# Mutations in an antibody Fv against ribosomal protein uL3c

The target is large ribosomal subunit protein uL3c (RPL3) from Bigelowiella natans.

Target sequence: AAAARASSSALVALPGGRMIEVPHMTKDYRDVKVCSRQRKWEIREHMRDPIKMGLMGTKAGMTTYYDDEGIAHPVTVIALEAGNVVTQVKTKETDGYDAVQLAYKETRDRTIPWPERQHLRKHGNVKAMKHLKEFKIADVSEFTPGQQLKAEELFEVGDLVDVSGTSSGKGFQGSIRRWGMKRGPMSHGSKSHRQHGSIGCSATPSRVYKGLKMAGRMGNERKTVKKLPVMMVNDEEKYIVVRGSVPGKKGTIVELRPTKIVGKHC

Starting heavy and light chains, each numbered sequentially: VH: QVQLVQSGAEVKKPGASVKVSCKASGYTFTDYYMHWVRQAPGQGLEWMGYINPTGGYKFYNEKFRGKATMTSDTSASTAYMELSSLRSDDTAVYYCARGTMYSGYFDYWGQGTTVTVSS VL: DIVMTQSPSTLSASVGDRVTITCKASQEIESYVAWYQQKPGKAPKLLISDASSLQSGVPSRFSGSGSGTEFTLTISSLQPDDFATYFCQQYDQSPDTFGQGTKLEIK

Here is the predicted structure of the unmutated complex.
Amino acid sequence: AAAARASSSALVALPGGRMIEVPHMTKDYRDVKVCSRQRKWEIREHMRDPIKMGLMGTKAGMTTYYDDEGIAHPVTVIALEAGNVVTQVKTKETDGYDAVQLAYKETRDRTIPWPERQHLRKHGNVKAMKHLKEFKIADVSEFTPGQQLKAEELFEVGDLVDVSGTSSGKGFQGSIRRWGMKRGPMSHGSKSHRQHGSIGCSATPSRVYKGLKMAGRMGNERKTVKKLPVMMVNDEEKYIVVRGSVPGKKGTIVELRPTKIVGKHC
Amino acid sequence: QVQLVQSGAEVKKPGASVKVSCKASGYTFTDYYMHWVRQAPGQGLEWMGYINPTGGYKFYNEKFRGKATMTSDTSASTAYMELSSLRSDDTAVYYCARGTMYSGYFDYWGQGTTVTVSS
Amino acid sequence: DIVMTQSPSTLSASVGDRVTITCKASQEIESYVAWYQQKPGKAPKLLISDASSLQSGVPSRFSGSGSGTEFTLTISSLQPDDFATYFCQQYDQSPDTFGQGTKLEIK
Repeated sequence: AAAARASSSALVALPGGRMIEVPHMTKDYRDVKVCSRQRKWEIREHMRDPIKMGLMGTKAGMTTYYDDEGIAHPVTVIALEAGNVVTQVKTKETDGYDAVQLAYKETRDRTIPWPERQHLRKHGNVKAMKHLKEFKIADVSEFTPGQQLKAEELFEVGDLVDVSGTSSGKGFQGSIRRWGMKRGPMSHGSKSHRQHGSIGCSATPSRVYKGLKMAGRMGNERKTVKKLPVMMVNDEEKYIVVRGSVPGKKGTIVELRPTKIVGKHC
Repeated sequence: QVQLVQSGAEVKKPGASVKVSCKASGYTFTDYYMHWVRQAPGQGLEWMGYINPTGGYKFYNEKFRGKATMTSDTSASTAYMELSSLRSDDTAVYYCARGTMYSGYFDYWGQGTTVTVSS
Repeated sequence: DIVMTQSPSTLSASVGDRVTITCKASQEIESYVAWYQQKPGKAPKLLISDASSLQSGVPSRFSGSGSGTEFTLTISSLQPDDFATYFCQQYDQSPDTFGQGTKLEIK
């Protein structure tokens, strides 16, 4: 009998309270090949390949699945909240480099400073969003302001992704220390906060934000967990599942990017 | 003079679908979001969602996710809402309404389209 | 979802009366409230936005007030044309929600 293969399905709550049941077990990532020595050379050549587009999401929670041998494997559900809409498309001709800016997680107008609201109006007439993140990619020609990105068009089951987010080793203390420079809610106009994946929070102290050279990483540490297999992509139910853990706690905004290094997929 | 003119009343059987149109005039169609609001007979108003005609970004009230599909045609300055798998409790008047890009109140409304679902 | 609770559900008043309709939000929404008038068989008509901003073409006898969780629509001197159902709407966060409506009957 296959008692060890009986899966325990766990419900995971998405933002907004909707519950989903994530299927355990996908066989697609099991096709990974063992690398040879010439594979190292191929990896170096592959690192010259064009950088492709990613997405933003929200860590919704973790669940487990059991493989055929009964070994538990953690998976993380990443919710796709309102957003992932293209705003500014930068080109080498206009901005000196190619990039696509995404807006993620709808918010109300007064949370966003007037200059940022004007920016969103100019670039796709996009509604106020909590997070704007730039993705430097090789080819921006397929992206237009106002376009909604679909996870199923960017990722397939078995793809490897790098997931970036803010690790909160200093949690509330970090917030207070940063506040020591500007106390209060994160309603400070410029890119506030806890909500911004690229910095964690944008509210800022005595003038560390002048110049915005974040060599010491204000507030929190950005972490990237690399080479996580995509286990499921579901635009209809608004989630992506990856194998393993991702940075941050439930509710952390994360950035998903295709893995550039494909070592074990020789 | 802003106008939103909707398509005419529809009578449908359960399981069918219906596509309601909303033609806008008197303003630049792509500068404003188009919202949809329904009102069941003798009931209050329910917001269904919006579409940004620029780029086609959509946001649906969870209650109507999977039921409604919103689209727009910028060359015709027309927004559409399709309701699928109709049930008798989908009987209502459906309004399109213009919202601003930054706030969600509705300064202009269509005349409404009555959709009746009966067996 | 933010629940908007209107009171009263039905209000009878005479021409010339001062009438107040209240809308209470289930959570803090600052001033993101609009008020609409709907006559039978017609689409709603915007009266007030941003809790207190009167729309162009709306008679000055209509006024709105409130912030936070409690909002009011006031008609200072009721006219026969004011017979209608009135709705509040919050637009602070999606999904937008409406109050259940107040039917104003003129004696």

All structures and binding outcomes here are computational predictions, and none comes from an assay.

1. With heavy Y57N+M101H, the modelled interface deteriorates sharply. In the starting design, our first template, heavy Y57 in CDR-H2 lies against target G83, V85, M129 and Q148 and hydrogen-bonds to the G83 backbone. Heavy M101 in CDR-H3 rests against target R121 and N125. The mutant cannot be placed reliably on the target. Losing nonpolar surface is a plausible cause, but neither mutation can be blamed individually.

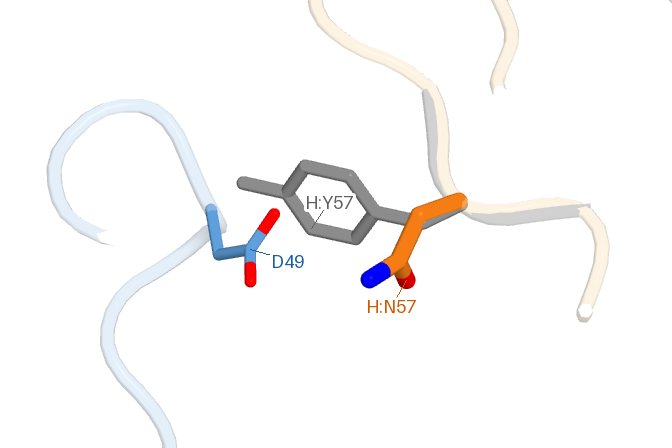
Heavy Y57N near target D49, with the old binder laid onto the new pose, the old side chain gray, the new one orange and the target blue. Here and below, any dashes link polar atoms that lie close in one sampled model; the text follows the consensus of the predictions, so the two can differ.

2. Heavy Y102Q leaves the modelled interface essentially unchanged, and the template stays. This CDR-H3 tyrosine leans on target R117 and R121 and hydrogen-bonds to the R117 backbone, whereas glutamine touches target D109. Heavy M101 also loses contact with target N125. New hydrogen bonds, from heavy Y57 to target E106 and from the light E28 backbone to target R108, may offset these losses.

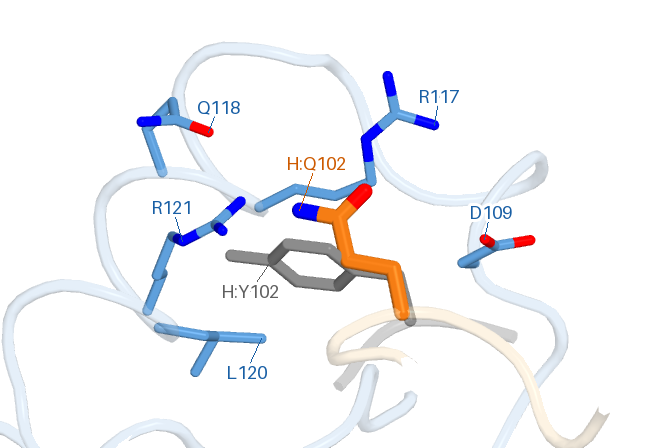
Heavy Y102Q with target D109, R117, Q118, L120 and R121.

3. Heavy G55Q + light E28M makes the modelled interface deteriorate severely. Heavy G55 in CDR-H2 only grazes target P145, G146 and Q147, and light E28 in CDR-L1 has no lasting contact. The mutant's binding position is uncertain. Glutamine might crowd the target or strain a turn that needs glycine, though the lost light-chain charge could also matter.

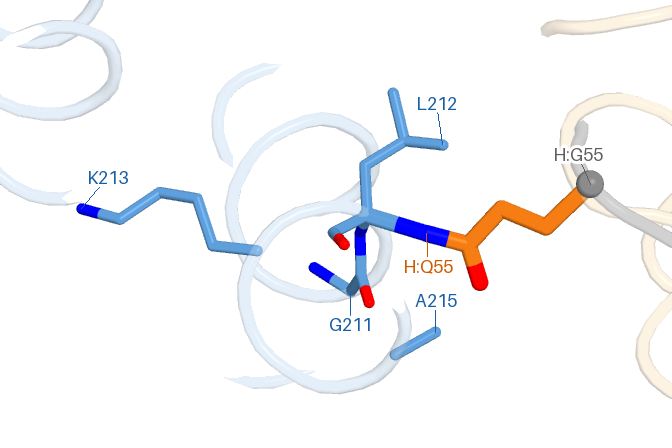
Heavy G55Q with target G211, L212, K213 and A215, the old binder overlaid on the new pose.

4. With heavy T100E + light E28D, the modelled interface improves slightly, and this design becomes the template. Heavy position 100 in CDR-H3 makes no consistent contact before or after. Light D28, unlike the glutamate it replaces, hydrogen-bonds through its backbone to target R108. That bond may help, as may extra negative charge near an arginine-rich surface, but the effects cannot be separated.

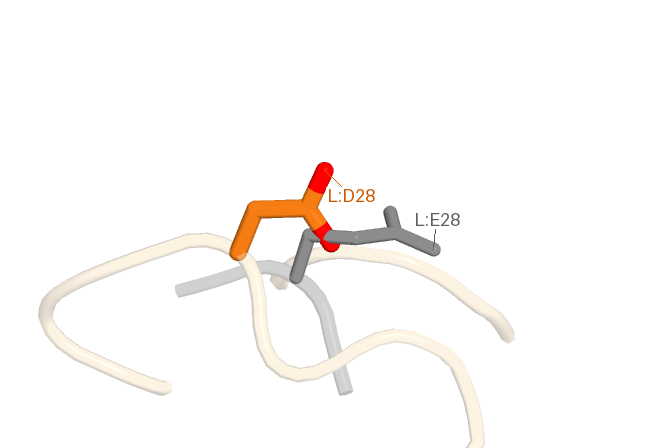
Light E28D, with no target residue close enough to be drawn.

5. The next design carries heavy T54S + light Q93D, and the modelled interface deteriorates greatly. In the template, heavy T54 in CDR-H2 sits against target G124, while light Q93 in CDR-L3 has no regular partner. Serine lacks threonine's methyl group, which may be needed for a close fit. However, the mutant has no dependable pose, and the new aspartate could equally be responsible.

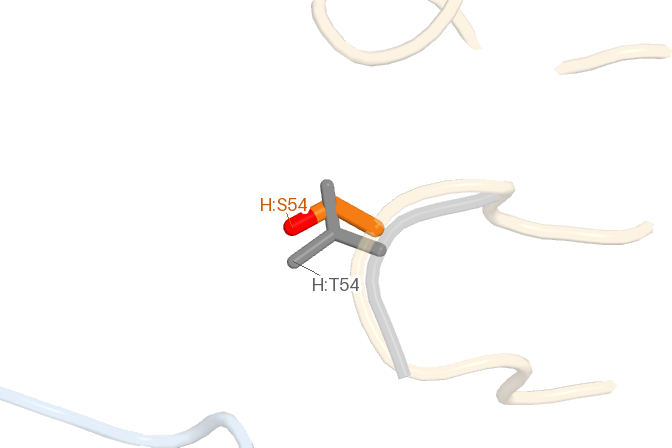
Heavy T54S, with the old binder laid onto the new pose and no target residue within drawing distance.

6. Heavy Y33W causes the modelled interface to deteriorate steeply. The CDR-H1 tyrosine hydrogen-bonds to the backbone of target N125 and K127 and lies along K127. With tryptophan, no convincing placement emerges. It is still aromatic, but it is larger and lacks the hydroxyl, so this site probably depends on tyrosine's shape and hydrogen-bond geometry.

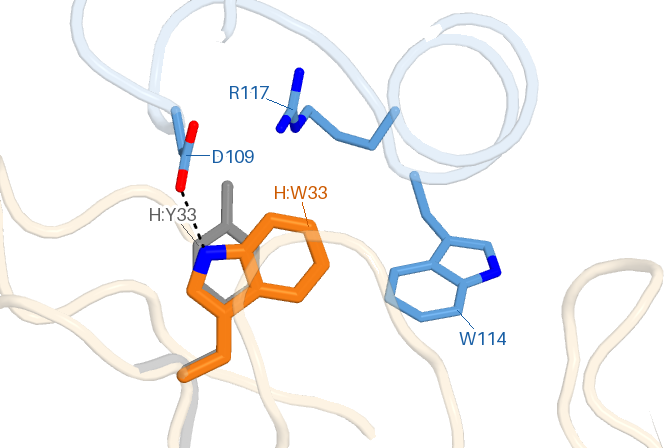
Heavy Y33W with target D109, W114 and R117, the old binder superimposed on the new pose.

7. Under heavy Y50W, the modelled interface again deteriorates sharply. Heavy Y50 in CDR-H2 hydrogen-bonds to target E106 and presses against target K127. Tyrosine suits this pairing, since its hydroxyl can donate to a carboxylate while its ring covers a lysine's hydrocarbon stem. Tryptophan presumably cannot do both here, although its pose is too uncertain to confirm that.

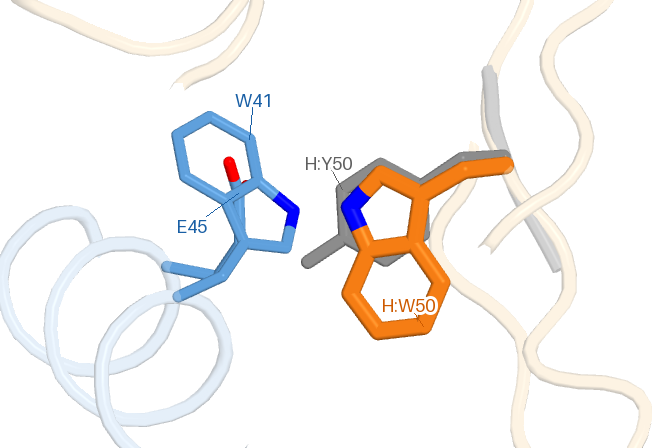
Heavy Y50W with target W41 and E45, the old binder laid onto the new pose.

8. Heavy Y57W follows, and the modelled interface deteriorates by a wide margin. The template's tyrosine fits against target G83, V85 and Q148 and bonds to the G83 backbone, while the mutant finds no trustworthy position. Because this mutation comes alone, it shows that heavy position 57 is sensitive in its own right. An aromatic ring is apparently not sufficient.

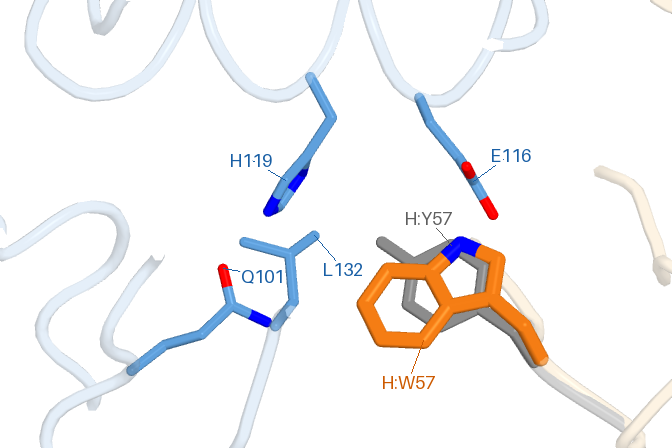
Heavy Y57W with target Q101, E116, H119 and L132, the old binder overlaid on the new pose.

9. With heavy G56N, the modelled interface deteriorates severely. This CDR-H2 glycine merely brushes target G146, so its contacts do not explain why the mutant lacks a reliable pose. Glycine allows tight turns and takes up little room, and the loop may need either property.

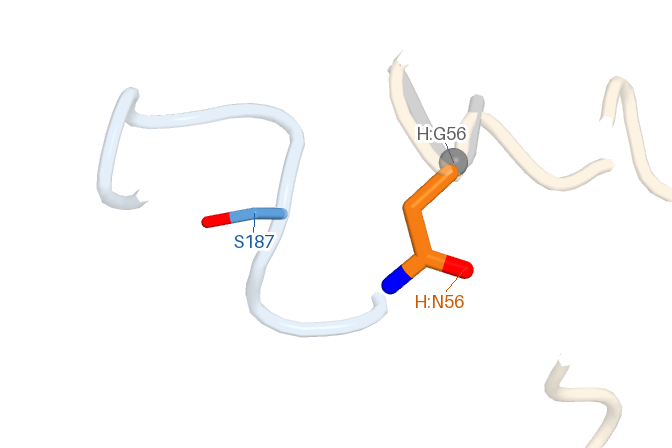
Heavy G56N near target S187, the old binder superimposed on the new pose.

10. Heavy F59R + light Q93E improves the modelled interface, giving a new template. Heavy F59 in CDR-H2 touches only target A82. Arginine keeps that contact and reaches target E106 to form a salt bridge. Light E93 lies against target R108 and pairs with its charge, where glutamine had no stable contact.

Other residues adjust. Heavy Y57 moves its hydrogen bond from target G83 to E106, the light D28 backbone switches from target R108 to R110, and heavy T30 loses its backbone bond to target N125. Better charge matching is the likely benefit, though neither mutation can take sole credit.

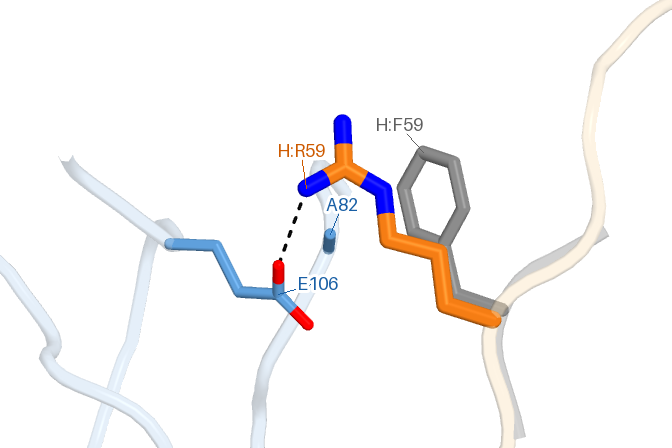
Heavy F59R with target A82 and E106.

11. When heavy M101E is introduced, the modelled interface deteriorates drastically. Methionine rests against target R121 and N125, and with glutamate the binder cannot be positioned with any certainty. An acid beside an arginine may look attractive, but this spot probably calls for nonpolar contact. Burying a carboxylate is costly unless its partners are precisely placed.

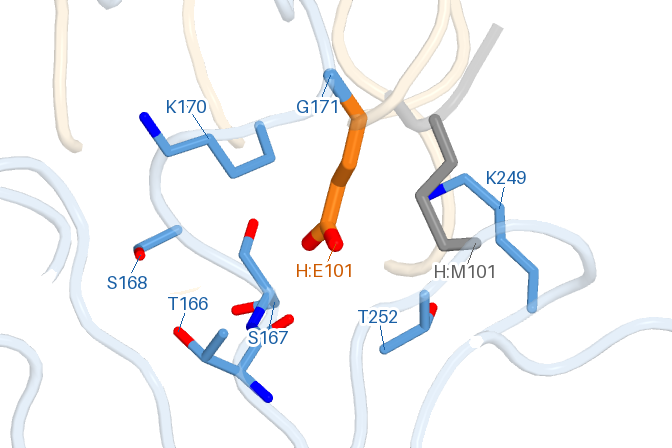
Heavy M101E with target T166, S167, S168, K170 and K249, the old binder laid onto the new pose.

12. With heavy M101F, the modelled interface holds about level, so the template keeps methionine. Phenylalanine retains the contacts with target R121 and N125 and adds R117, L120, V126 and K127. Neighbouring heavy Y102 also picks up target W114 and Q118. The wider contact brings no clear predicted gain, perhaps because accommodating the rigid ring has its own cost.

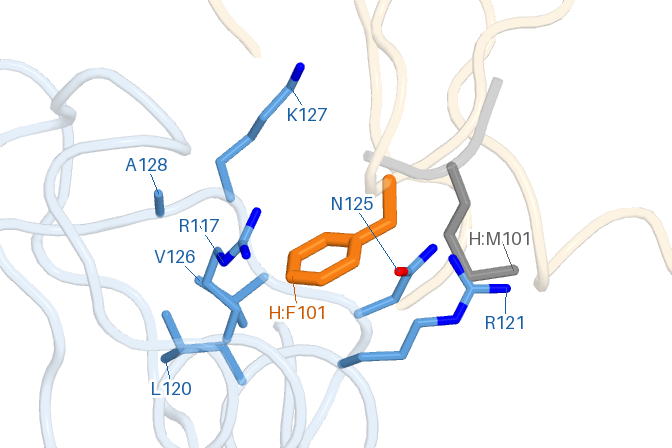
Heavy M101F among target R117, L120, R121, N125, V126, K127 and A128.

13. Heavy M101L improves the modelled interface and is carried into the template. Like methionine, leucine contacts target R121 and N125, but it also nestles against V126 and K127, and its backbone hydrogen-bonds to K127. Heavy E100 now forms a salt bridge with target R121. Leucine is uncharged, less flexible than methionine and smaller than phenylalanine, which may let the loop settle where these polar bonds can form.

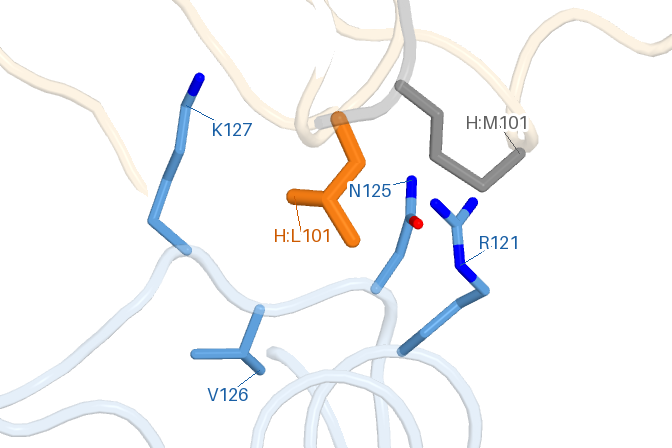
Heavy M101L with target R121, N125, V126 and K127.

14. With heavy Y57Q + light E30D, the modelled interface deteriorates, and the template is retained. Heavy Q57 still meets target V85 and Q148 but gives up tyrosine's contacts with G83, M129 and E106, including the E106 hydrogen bond. Light D30 in CDR-L1 keeps the salt bridge to target R110 but no longer lies against that residue. Heavy Y50 gains contact with target E106, and heavy G55 forms a backbone-to-backbone hydrogen bond with target Q148. These gains seem insufficient to replace the lost contact surface, though each mutation's share is unknown.

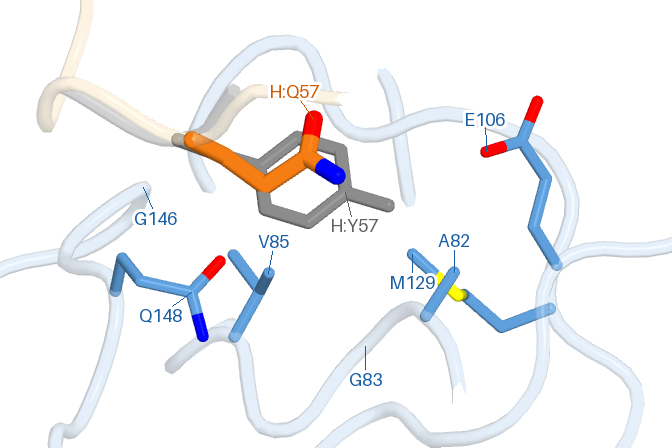
Heavy Y57Q with target G83, V85, E106, M129 and Q148.

The best design overall is design 13, which carries heavy F59R+T100E+M101L and light E28D+Q93E. Its modelled interface improves greatly on that of the starting design, and its pose is predicted with confidence.

Final sequence: VH: QVQLVQSGAEVKKPGASVKVSCKASGYTFTDYYMHWVRQAPGQGLEWMGYINPTGGYKRYNEKFRGKATMTSDTSASTAYMELSSLRSDDTAVYYCARGELYSGYFDYWGQGTTVTVSS VL: DIVMTQSPSTLSASVGDRVTITCKASQDIESYVAWYQQKPGKAPKLLISDASSLQSGVPSRFSGSGSGTEFTLTISSLQPDDFATYFCQQYDESPDTFGQGTKLEIK

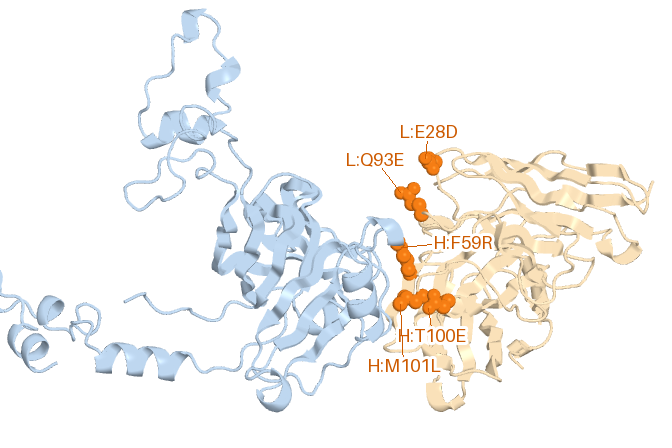
The whole final complex, with the target pale blue, the binder pale orange and the side chains that differ from the start as orange spheres.

The predictions favor a heavy chain fitted closely to target G124 through K127 and to the patch around target A82, V85 and E106. Tyrosine is preferred at heavy 33, 50 and 57, where it combines ring contact with hydrogen bonding. Heavy D31, N52 and T54 support the fit at target G124 and N125. At heavy 101, compact, nonpolar leucine does best of the residues tried, while heavy 102 appears more tolerant, accepting glutamine in the starting design.

Around this core, the predictions favor complementary charges: arginine at heavy 59 for target E106, heavy R65 for target E237, and glutamate at heavy 100 for target R121. Acidic light D28, E30, D92 and E93 face target R108 and R110. These preferences rest on modelled contacts and paired mutations, so their individual value is less certain.

The predictions argue against tryptophan at heavy 33, 50 or 57, glutamate at heavy 101, and asparagine in place of heavy G56. Keeping heavy T54 and G55 is also prudent, although each is changed only alongside another mutation.